# A nanobody against ribosomal protein uS10

The starting design is a 126-residue nanobody that sits against a helix and a neighbouring strand of uS10, a small ribosomal subunit protein from Brachyspira pilosicoli. All structures and outcomes described here are model predictions, not experimental results.

Target: MKEQKIRVKLKAFDIELIDQSAQSIVASVKKTGARVSGPIPLPTSIRKVTVIRSPHVNIKSREQFEMRVYKRLIDIFDVTPQTTESLKKLALPAGVDVQLK

Starting design: QVQLVESGGGLVQAGDSLRLSCAASGRTDIIAHMAWFRQAPGKEREFVAAINLADGSTYYADSVRGRFTISKDNAKNTVNLRMNSLKSEDTAIYYCAAIGSLNSDRAPRADGVDYWGQGTQVTVSS

Predicted complex (target, then binder):
Amino acid sequence: MKEQKIRVKLKAFDIELIDQSAQSIVASVKKTGARVSGPIPLPTSIRKVTVIRSPHVNIKSREQFEMRVYKRLIDIFDVTPQTTESLKKLALPAGVDVQLK
Amino acid sequence: QVQLVESGGGLVQAGDSLRLSCAASGRTDIIAHMAWFRQAPGKEREFVAAINLADGSTYYADSVRGRFTISKDNAKNTVNLRMNSLKSEDTAIYYCAAIGSLNSDRAPRADGVDYWGQGTQVTVSS
């Protein structure tokens, strides 16, 4: 199978935003006749951030926050020039990183 | 993957014009933005100009606004930088950059670049 595909990787801190954006991408490319696999959740990155709020640094861990980076993967098959045009013209909200691969 | 080849660099005098070209090959379907950066000796690589390949929107660093023009030729997968009124301060290695992010904003950061060219030297003498 030598069919050219486009892999779309989404990252965001907001789960509702990433899922809304994933749905928009799928709808847009399906209108061009492309086949879609996904959106598939990828492993979430979790980072703990300690916030120091006072002049002394000896504090308990109760000011520790988790930052979660959600990820989604979409594979697009049967890609035509209209498919790539639709994808690149799609208006995406701020706060979602969409990478073509 | 994606290969970028710059051309058009050289030695010119202050006040002259020069045209750089960048040809993209390989997986050009995954490129959303193209840009030019430059690096003078002893300095960090800095943004010069960028173009959105879908809608043609252009963005410029303040230091080059009004003097440089970025344009695209979709048929050849080529992006050009016309540099007018060149100054000695414009002397640098100019790098072509390709960005696959759809959300790349007006002034892309160097750490957001997915593919770099090898660079072309522009030297502006007084």
């Amino acid at each position: 199978m030598k069919e050219q595909k486009i892999r779309v990787k989404l990252k965001a801190f907001d789960i509702e935003l990433i899922d809304q954006s994933a749905q928009s991408i799928v709808a847009s490319v399906k209108k061009t006749g492309a086949r879609v696999s996904g959106p598939i959740p990828l492993p979430t990155s979790i980072r703990k951030v300690t916030v120091i709020r006072s002049p002394h640094v000896n504090i308990k861990s109760r000011e520790q926050f988790e930052m979660r980076v959600y990820k989604r993967l979409i594979d697009i098959f049967d890609v035509t020039p209209q498919t790539t045009e639709s994808l690149k013209k799609l208006a995406l909200p701020a706060g979602v990183d969409v990478q073509l691969k | 993957q994606v290969q970028l080849v710059e051309s058009g660099g050289g030695l010119v005098q202050a006040g002259d014009s020069l045209r750089l070209s960048c040809a993209a090959s390989g997986r050009t379907d995954i490129i959303a933005h193209m840009a030019w950066f430059r690096q003078a000796p002893g300095k960090e690589r800095e943004f010069v100009a960028a173009i959105n390949l879908a809608d043609g929107s252009t963005y410029y660093a303040d230091s080059v606004r009004g003097r440089f023009t970025i344009s695209k030729d979709n048929a050849k997968n080529t992006v050009n930088l016309r540099m007018n009124s060149l100054k000695s301060e414009d002397t640098a290695i100019y790098y072509c950059a390709a960005i696959g992010s759809l959300n790349s904003d007006r002034a892309p950061r160097a750490d957001g670049v997915d593919y770099w060219g090898q660079g072309t030297q522009v030297t502006v003498s007084s």

Numbering runs sequentially along each chain rather than following an antibody scheme, and residues belong to the binder unless marked as the target's.

CDR3 lies along the target's strand, where Gly100 and Leu102 pair backbone to backbone with target Leu100 and Val98. The Leu102 side chain nestles among target Leu87, Lys88, Leu92, Val98 and Leu100. Ser101, Asn103 and Asp114 hydrogen-bond to target Asp97, Val96 and Gln99, respectively. In CDR1, Arg27 binds the backbone of target Lys5, Ile30 rests on target Leu100 and Lys101, and the backbones of Asp29 and Ile31 bond to target Lys88, which also meets Ala54 of CDR2.

1. Binding is modelled for p.Gly100His with p.Asn103Leu, which together neither help nor hurt appreciably. His100 keeps the backbone pairing and adds contact with target Gln99 and Leu100, while Leu103 gives up the hydrogen bond to target Val96. Gain and loss may cancel, and the starting design stays.

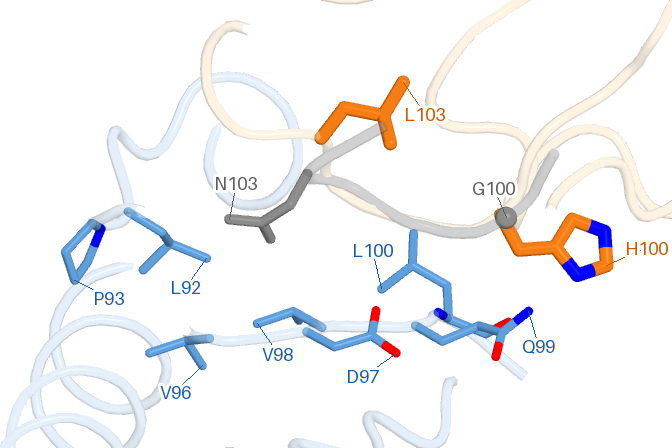
p.Gly100His and p.Asn103Leu near target Val96, Gln99 and Leu100, with old side chains gray, new ones orange and target residues blue. Dashes in these pictures mark polar contacts in a single prediction; the description keeps to bonds found in a majority of the models.

2. p.Ser101Glu with p.Asn103Tyr: a far worse predicted binder. Ser101's hydrogen bond to target Asp97 gives way to two negative charges side by side, a likely source of repulsion. Tyr103 trades its backbone bond for contact with target Ala94, and Leu102 loses touch with target Leu92.

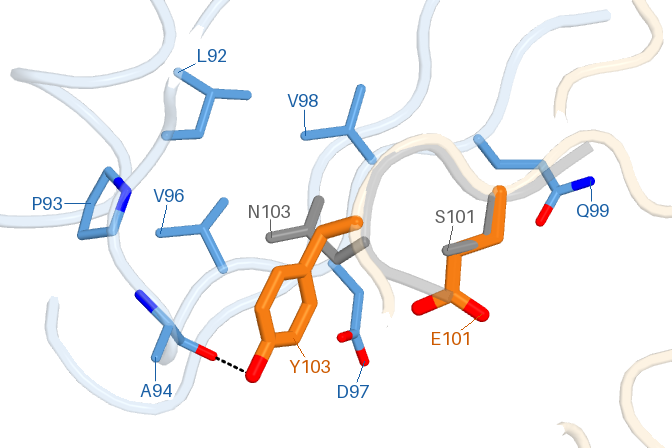
p.Ser101Glu and p.Asn103Tyr near target Ala94, Val96 and Asp97.

3. With the starting design as the baseline, the combination of p.Asp55Ser, p.Gly100Thr and p.Arg106Tyr raises predicted affinity. Thr100 preserves the strand pairing and adds a hydrogen bond to target Gln99; threonine's branched side chain also generally suits an extended backbone. Positions 55 and 106 make no lasting contact before or after, but Arg27 now reaches the backbone of target Lys101, and Ala54 meets target Lys89. The credit cannot be divided, and all three swaps enter the best design so far.

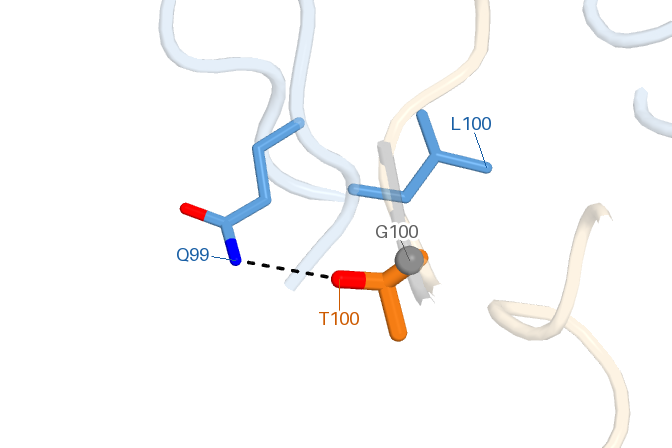
p.Gly100Thr beside target Gln99 and Leu100.

4. The predicted affinity of the p.Asp29Leu, p.Asp105Arg variant, set against the best design so far, comes out far behind. Asp29 had bound target Lys88 through its backbone, and Asp105 had no stable contact. The variant cannot be placed reliably on the target, so contacts offer no explanation.

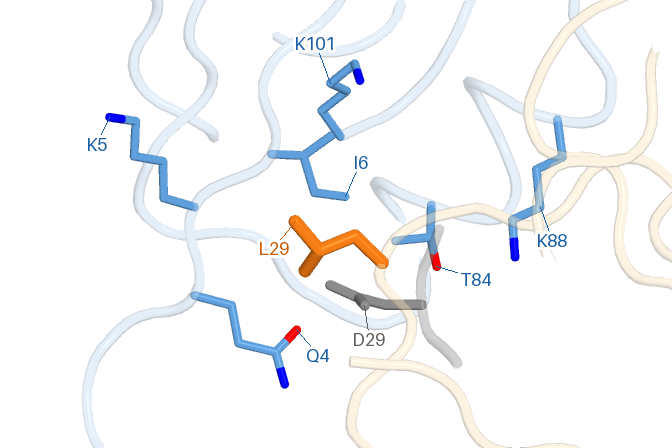
p.Asp29Leu laid onto the earlier design's pose, near target Ile6 and Lys88.

5. When p.Arg27Gln and p.Ser101Asp go into the binder, predicted affinity falls. Gln27 only grazes target Lys101, losing arginine's bonds to the backbone of target Lys5 and Lys101. Asp101 bonds to the backbone of target Val98 but again brings negative charge up against target Asp97. Either change could account for the loss.

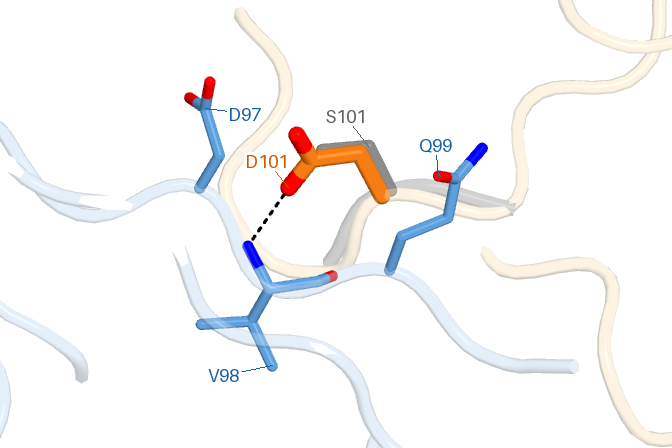
p.Ser101Asp beside target Asp97 and Val98.

6. Binding is modelled for p.Ile30Trp with p.Thr100Ser, which hurt it badly. No dependable pose emerges. Tryptophan may be too large for Ile30's place against target Leu100 and Lys101, and serine lacks threonine's branching, but neither idea is tested alone.

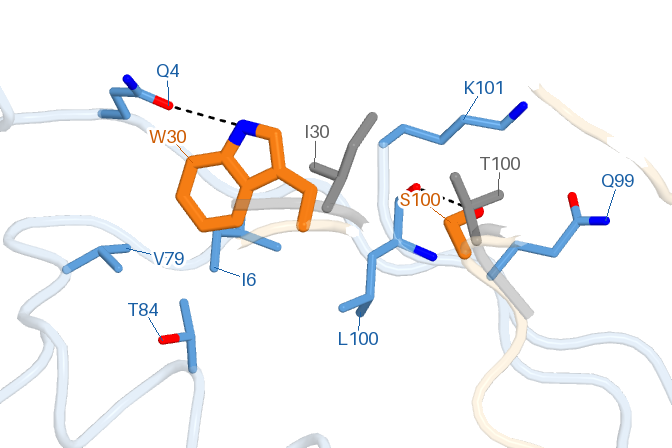
p.Ile30Trp and p.Thr100Ser near target Gln99, Leu100 and Lys101.

7. p.Asp29Leu, p.Ile31Val and p.Asp114Asn: a much worse binder by prediction. Positions 29 and 31 had held target Lys88 through backbone atoms, which both swaps retain, and Asp114 had bonded to target Gln99. The variant's placement is too uncertain to show what gives way.

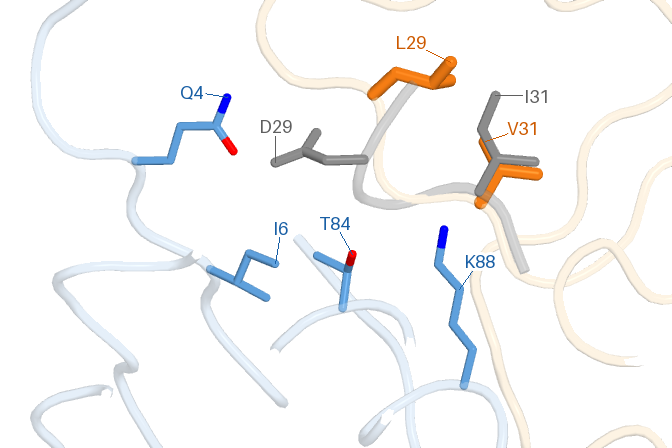
p.Asp29Leu and p.Ile31Val laid onto the earlier design's pose, near target Ile6 and Lys88.

8. Relative to the best design so far, p.Asp29Glu with p.Asn103Arg keeps predicted affinity near baseline. Glu29 retains the bond to target Lys88 and extends to target Ile6. Arg103 exchanges hydrogen bonds to the backbone of target Val96 and Val98 for contact with target Asp97. Asparagine again looks replaceable, though neither swap is kept.

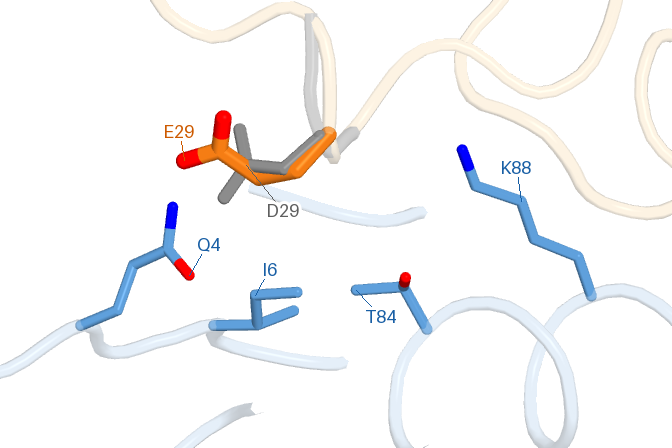
p.Asp29Glu near target Ile6 and Lys88.

9. The computed affinity of the p.Arg27Gln, p.Thr28Glu, p.Asp114Leu variant comes out far behind. The swaps remove the side chains that bonded to target Lys5, Lys101 and Gln99, and put a charge where Thr28 brushed target Lys88. Lost polar anchors are a plausible cause, but no trustworthy pose is available to support this.

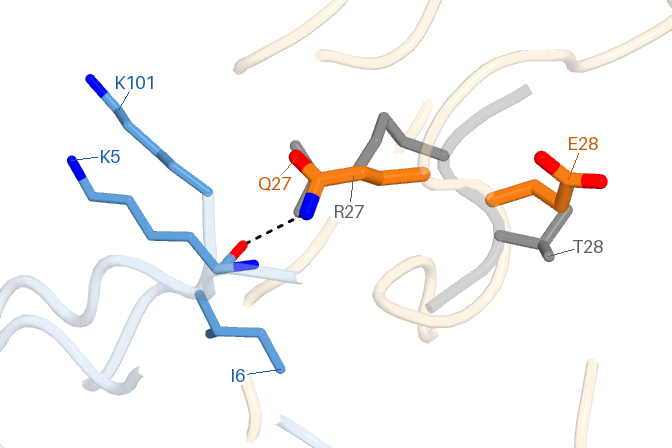
p.Arg27Gln and p.Thr28Glu near target Lys5, Ile6 and Lys101.

10. With p.Arg27Ser and p.Asp114Asn in the binder, expected affinity falls. Ser27 makes no lasting contact, presumably being too short to reach the backbone that arginine bound. Asn114 merely skims target Gln99, where aspartate made a hydrogen bond. Ala54 also slips from target Lys89, and Asn103 from target Val98.

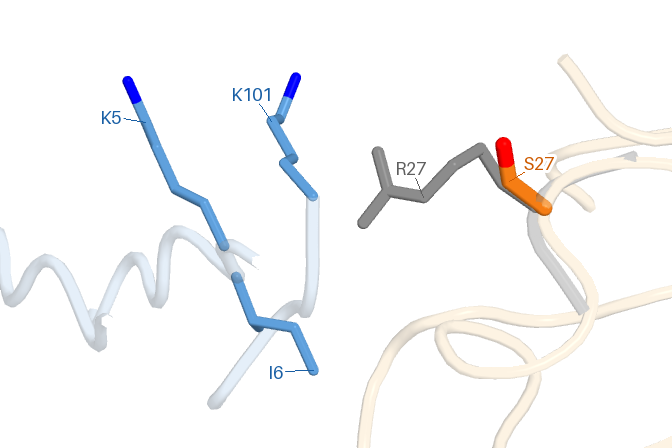
p.Arg27Ser near target Lys5 and Lys101.

11. Binding is modelled for p.Arg27Leu with p.Asn103Asp, which greatly hurt it. The binder finds no reliable placement. Leucine cannot supply arginine's side-chain hydrogen bonds, and aspartate replaces a hydrogen-bond donor with a negative charge near target Asp97, so both are suspects.

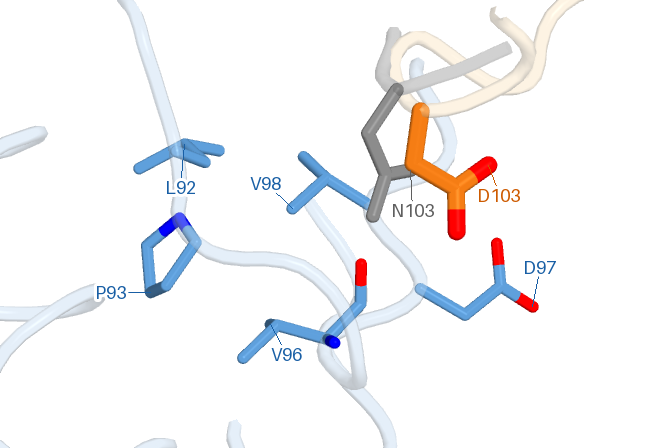
p.Asn103Asp near target Val96, Asp97 and Val98.

12. p.Asp29Leu with p.Pro108Gln: a better predicted binder. Leu29 keeps the backbone bond to target Lys88 and adds a hydrophobic contact with target Ile6. Position 108 stays off the target, yet Tyr106 now lies against target Asp97 and hydrogen-bonds to it, perhaps because removing proline lets CDR3 adjust. Leu29 also appeared in designs 4 and 7, so its company evidently matters. Both swaps join the best design so far.

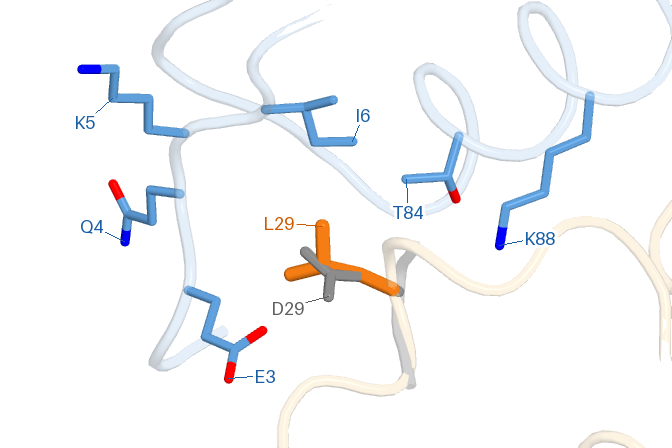
p.Asp29Leu near target Ile6 and Lys88.

13. Against this new baseline, p.Leu29Asp with p.Ile31Val leaves predicted affinity about level. Both backbones still bond to target Lys88, although the contact with target Ile6 and Arg27's bond to target Lys101 disappear. Undoing Leu29 at so little cost suggests that Gln108 contributed to the preceding gain. Leu29 and Ile31 remain in place.

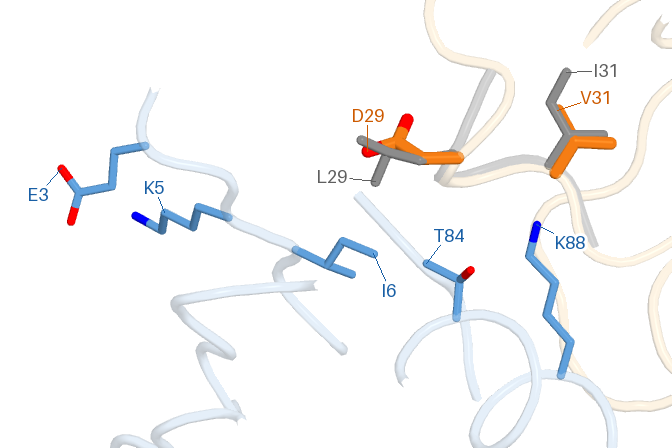
p.Leu29Asp and p.Ile31Val near target Ile6 and Lys88.

14. The modelled affinity of the p.Ala32Glu, p.Ser55Trp, p.Thr100Tyr variant comes out far behind. Larger side chains replace small ones beside target Lys88, Lys89 and Leu100. Crowding is a reasonable guess, but the pose is too uncertain to locate any clash.

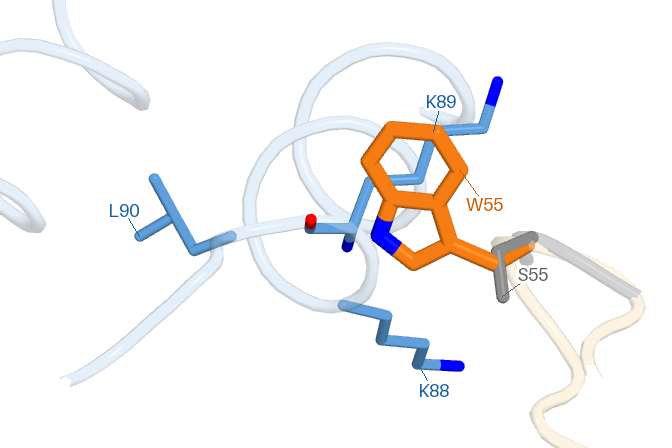
p.Ser55Trp laid onto the earlier design's pose, near target Lys88 and Lys89.

15. When p.Arg27Gln and p.Thr100His are introduced, predicted affinity drops sharply. In the best design so far, Arg27 forms a salt bridge with target Glu3 as well as binding the backbone of target Lys5 and Lys101; Gln27 keeps none of this. His100 preserves the strand pairing and was tolerated in design 1, making the loss of arginine the likelier cause.

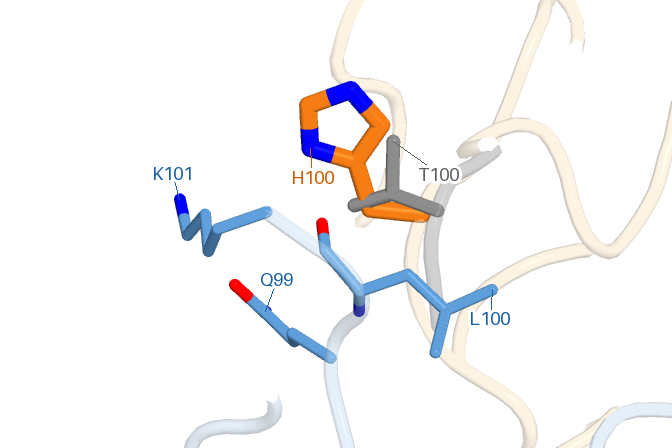
p.Thr100His beside target Gln99, Leu100 and Lys101.

16. Binding is modelled for p.Arg27Lys with p.Ile31Ser, which hurt it. Lys27 still bonds to target Lys101 but loses target Glu3 and Lys5, suggesting that positive charge alone cannot replace arginine's broad hydrogen-bonding head. Ser31 keeps the backbone bond to target Lys88, while Leu102 parts from target Leu92.

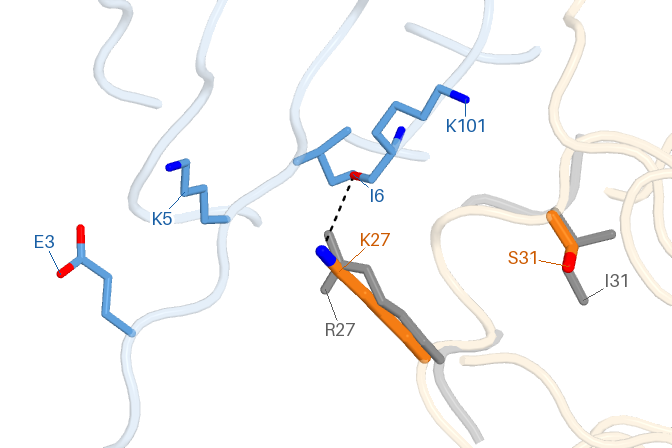
p.Arg27Lys and p.Ile31Ser near target Glu3, Lys5 and Lys101.

17. p.Leu29Asn with p.Ala32Trp: a far worse predicted binder. Asn29 leaves target Ile6 and Lys88 for target Thr84. Where alanine only brushed target Lys88, Trp32 presses against target Lys88 and Leu100, and Leu102 loses those same partners. The large ring appears to displace Leu102, so its new contacts probably come at the expense of better ones.

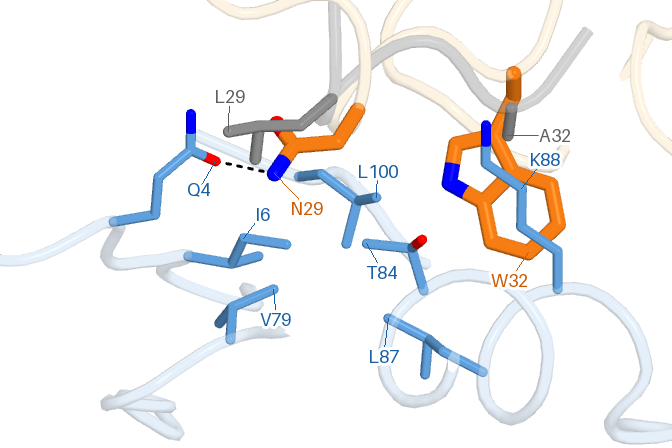
p.Leu29Asn and p.Ala32Trp near target Thr84, Lys88 and Leu100.

18. Compared with the best design so far, p.Asn52Gly with p.Ser55Arg keeps computed affinity roughly at baseline. Gly52 loses asparagine's bond to the backbone of target Lys88. Arg55 lies along target Lys89 and bonds to its backbone, where serine hardly touched. The changes may offset each other, and neither is kept.

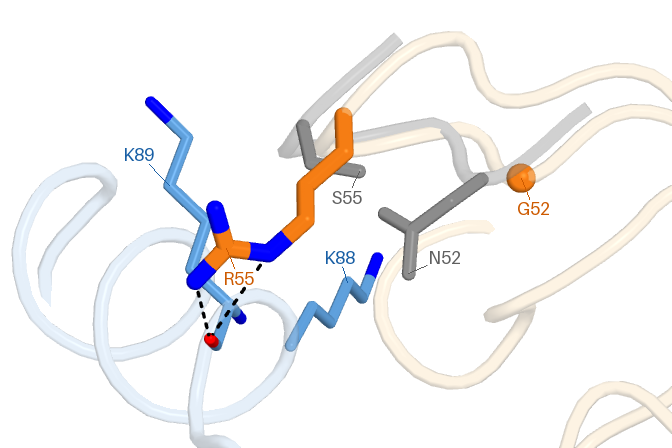
p.Asn52Gly and p.Ser55Arg beside target Lys88 and Lys89.

19. The predicted affinity of the p.Ser101Asn, p.Asp114Asn variant comes out ahead. Asn101 keeps serine's hydrogen bonds to target Asp97 and Val98 and adds close contact with the latter, without introducing negative charge. Thr100 settles against target Leu100, though Tyr106 loses its hydrogen bond to target Asp97. Position 114 only skims target Gln99 before and after, so Asn101 is the more visible contributor, although it is not tested alone. Both swaps are kept.

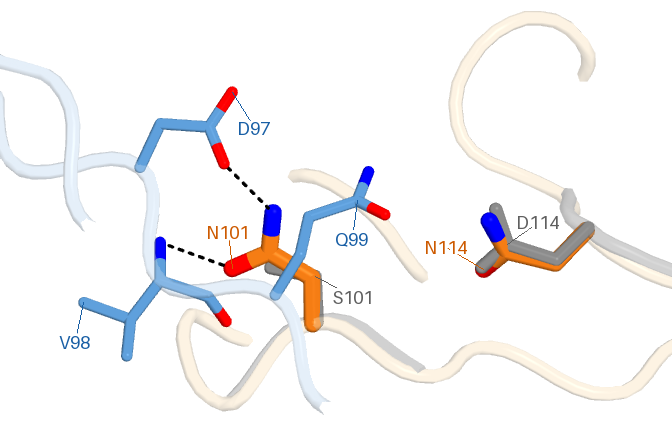
p.Ser101Asn and p.Asp114Asn near target Asp97, Val98 and Gln99.

Design 19 is the best overall, with a confidently modelled interface and far better predicted binding than the start. It carries p.Asp29Leu, p.Asp55Ser, p.Gly100Thr, p.Ser101Asn, p.Arg106Tyr, p.Pro108Gln and p.Asp114Asn.

Final design: QVQLVESGGGLVQAGDSLRLSCAASGRTLIIAHMAWFRQAPGKEREFVAAINLASGSTYYADSVRGRFTISKDNAKNTVNLRMNSLKSEDTAIYYCAAITNLNSDYAQRADGVNYWGQGTQVTVSS

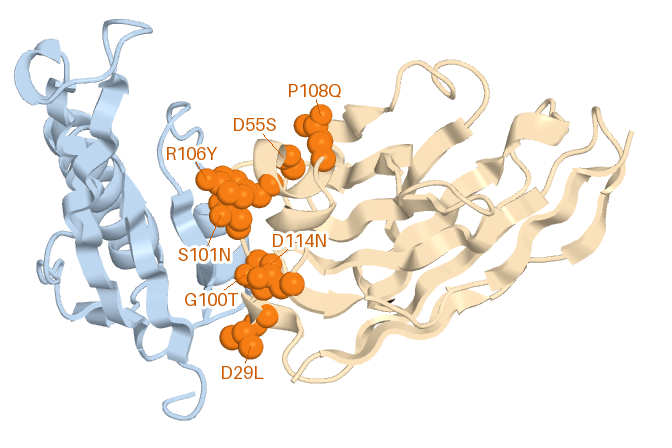
The whole final complex, with the target pale blue, the binder pale orange and side chains that differ from the start as orange spheres.

Although swaps are only ever tested in groups, the predictions favor a consistent arrangement. CDR3 pairs with the target's strand, with threonine at 100, a neutral hydrogen-bond donor such as asparagine at 101, and Leu102 seated between helix and strand. Tyr106 rests on target Asp97, with Gln108 as a possible indirect help. CDR1 supplies Arg27 for the backbone of target Lys5 and Lys101, Ile30 for nonpolar contact, and backbone bonds from positions 29 and 31 to target Lys88. Asn52 and Ala54 hold the helix. Positions 29, 31, 55 and 103 allow some variety, depending on the accompanying swaps. The predictions disfavor replacing Arg27, placing acidic side chains at 101 or 103 near target Asp97, and adding bulk at 30 or 32, especially where it would unseat Leu102.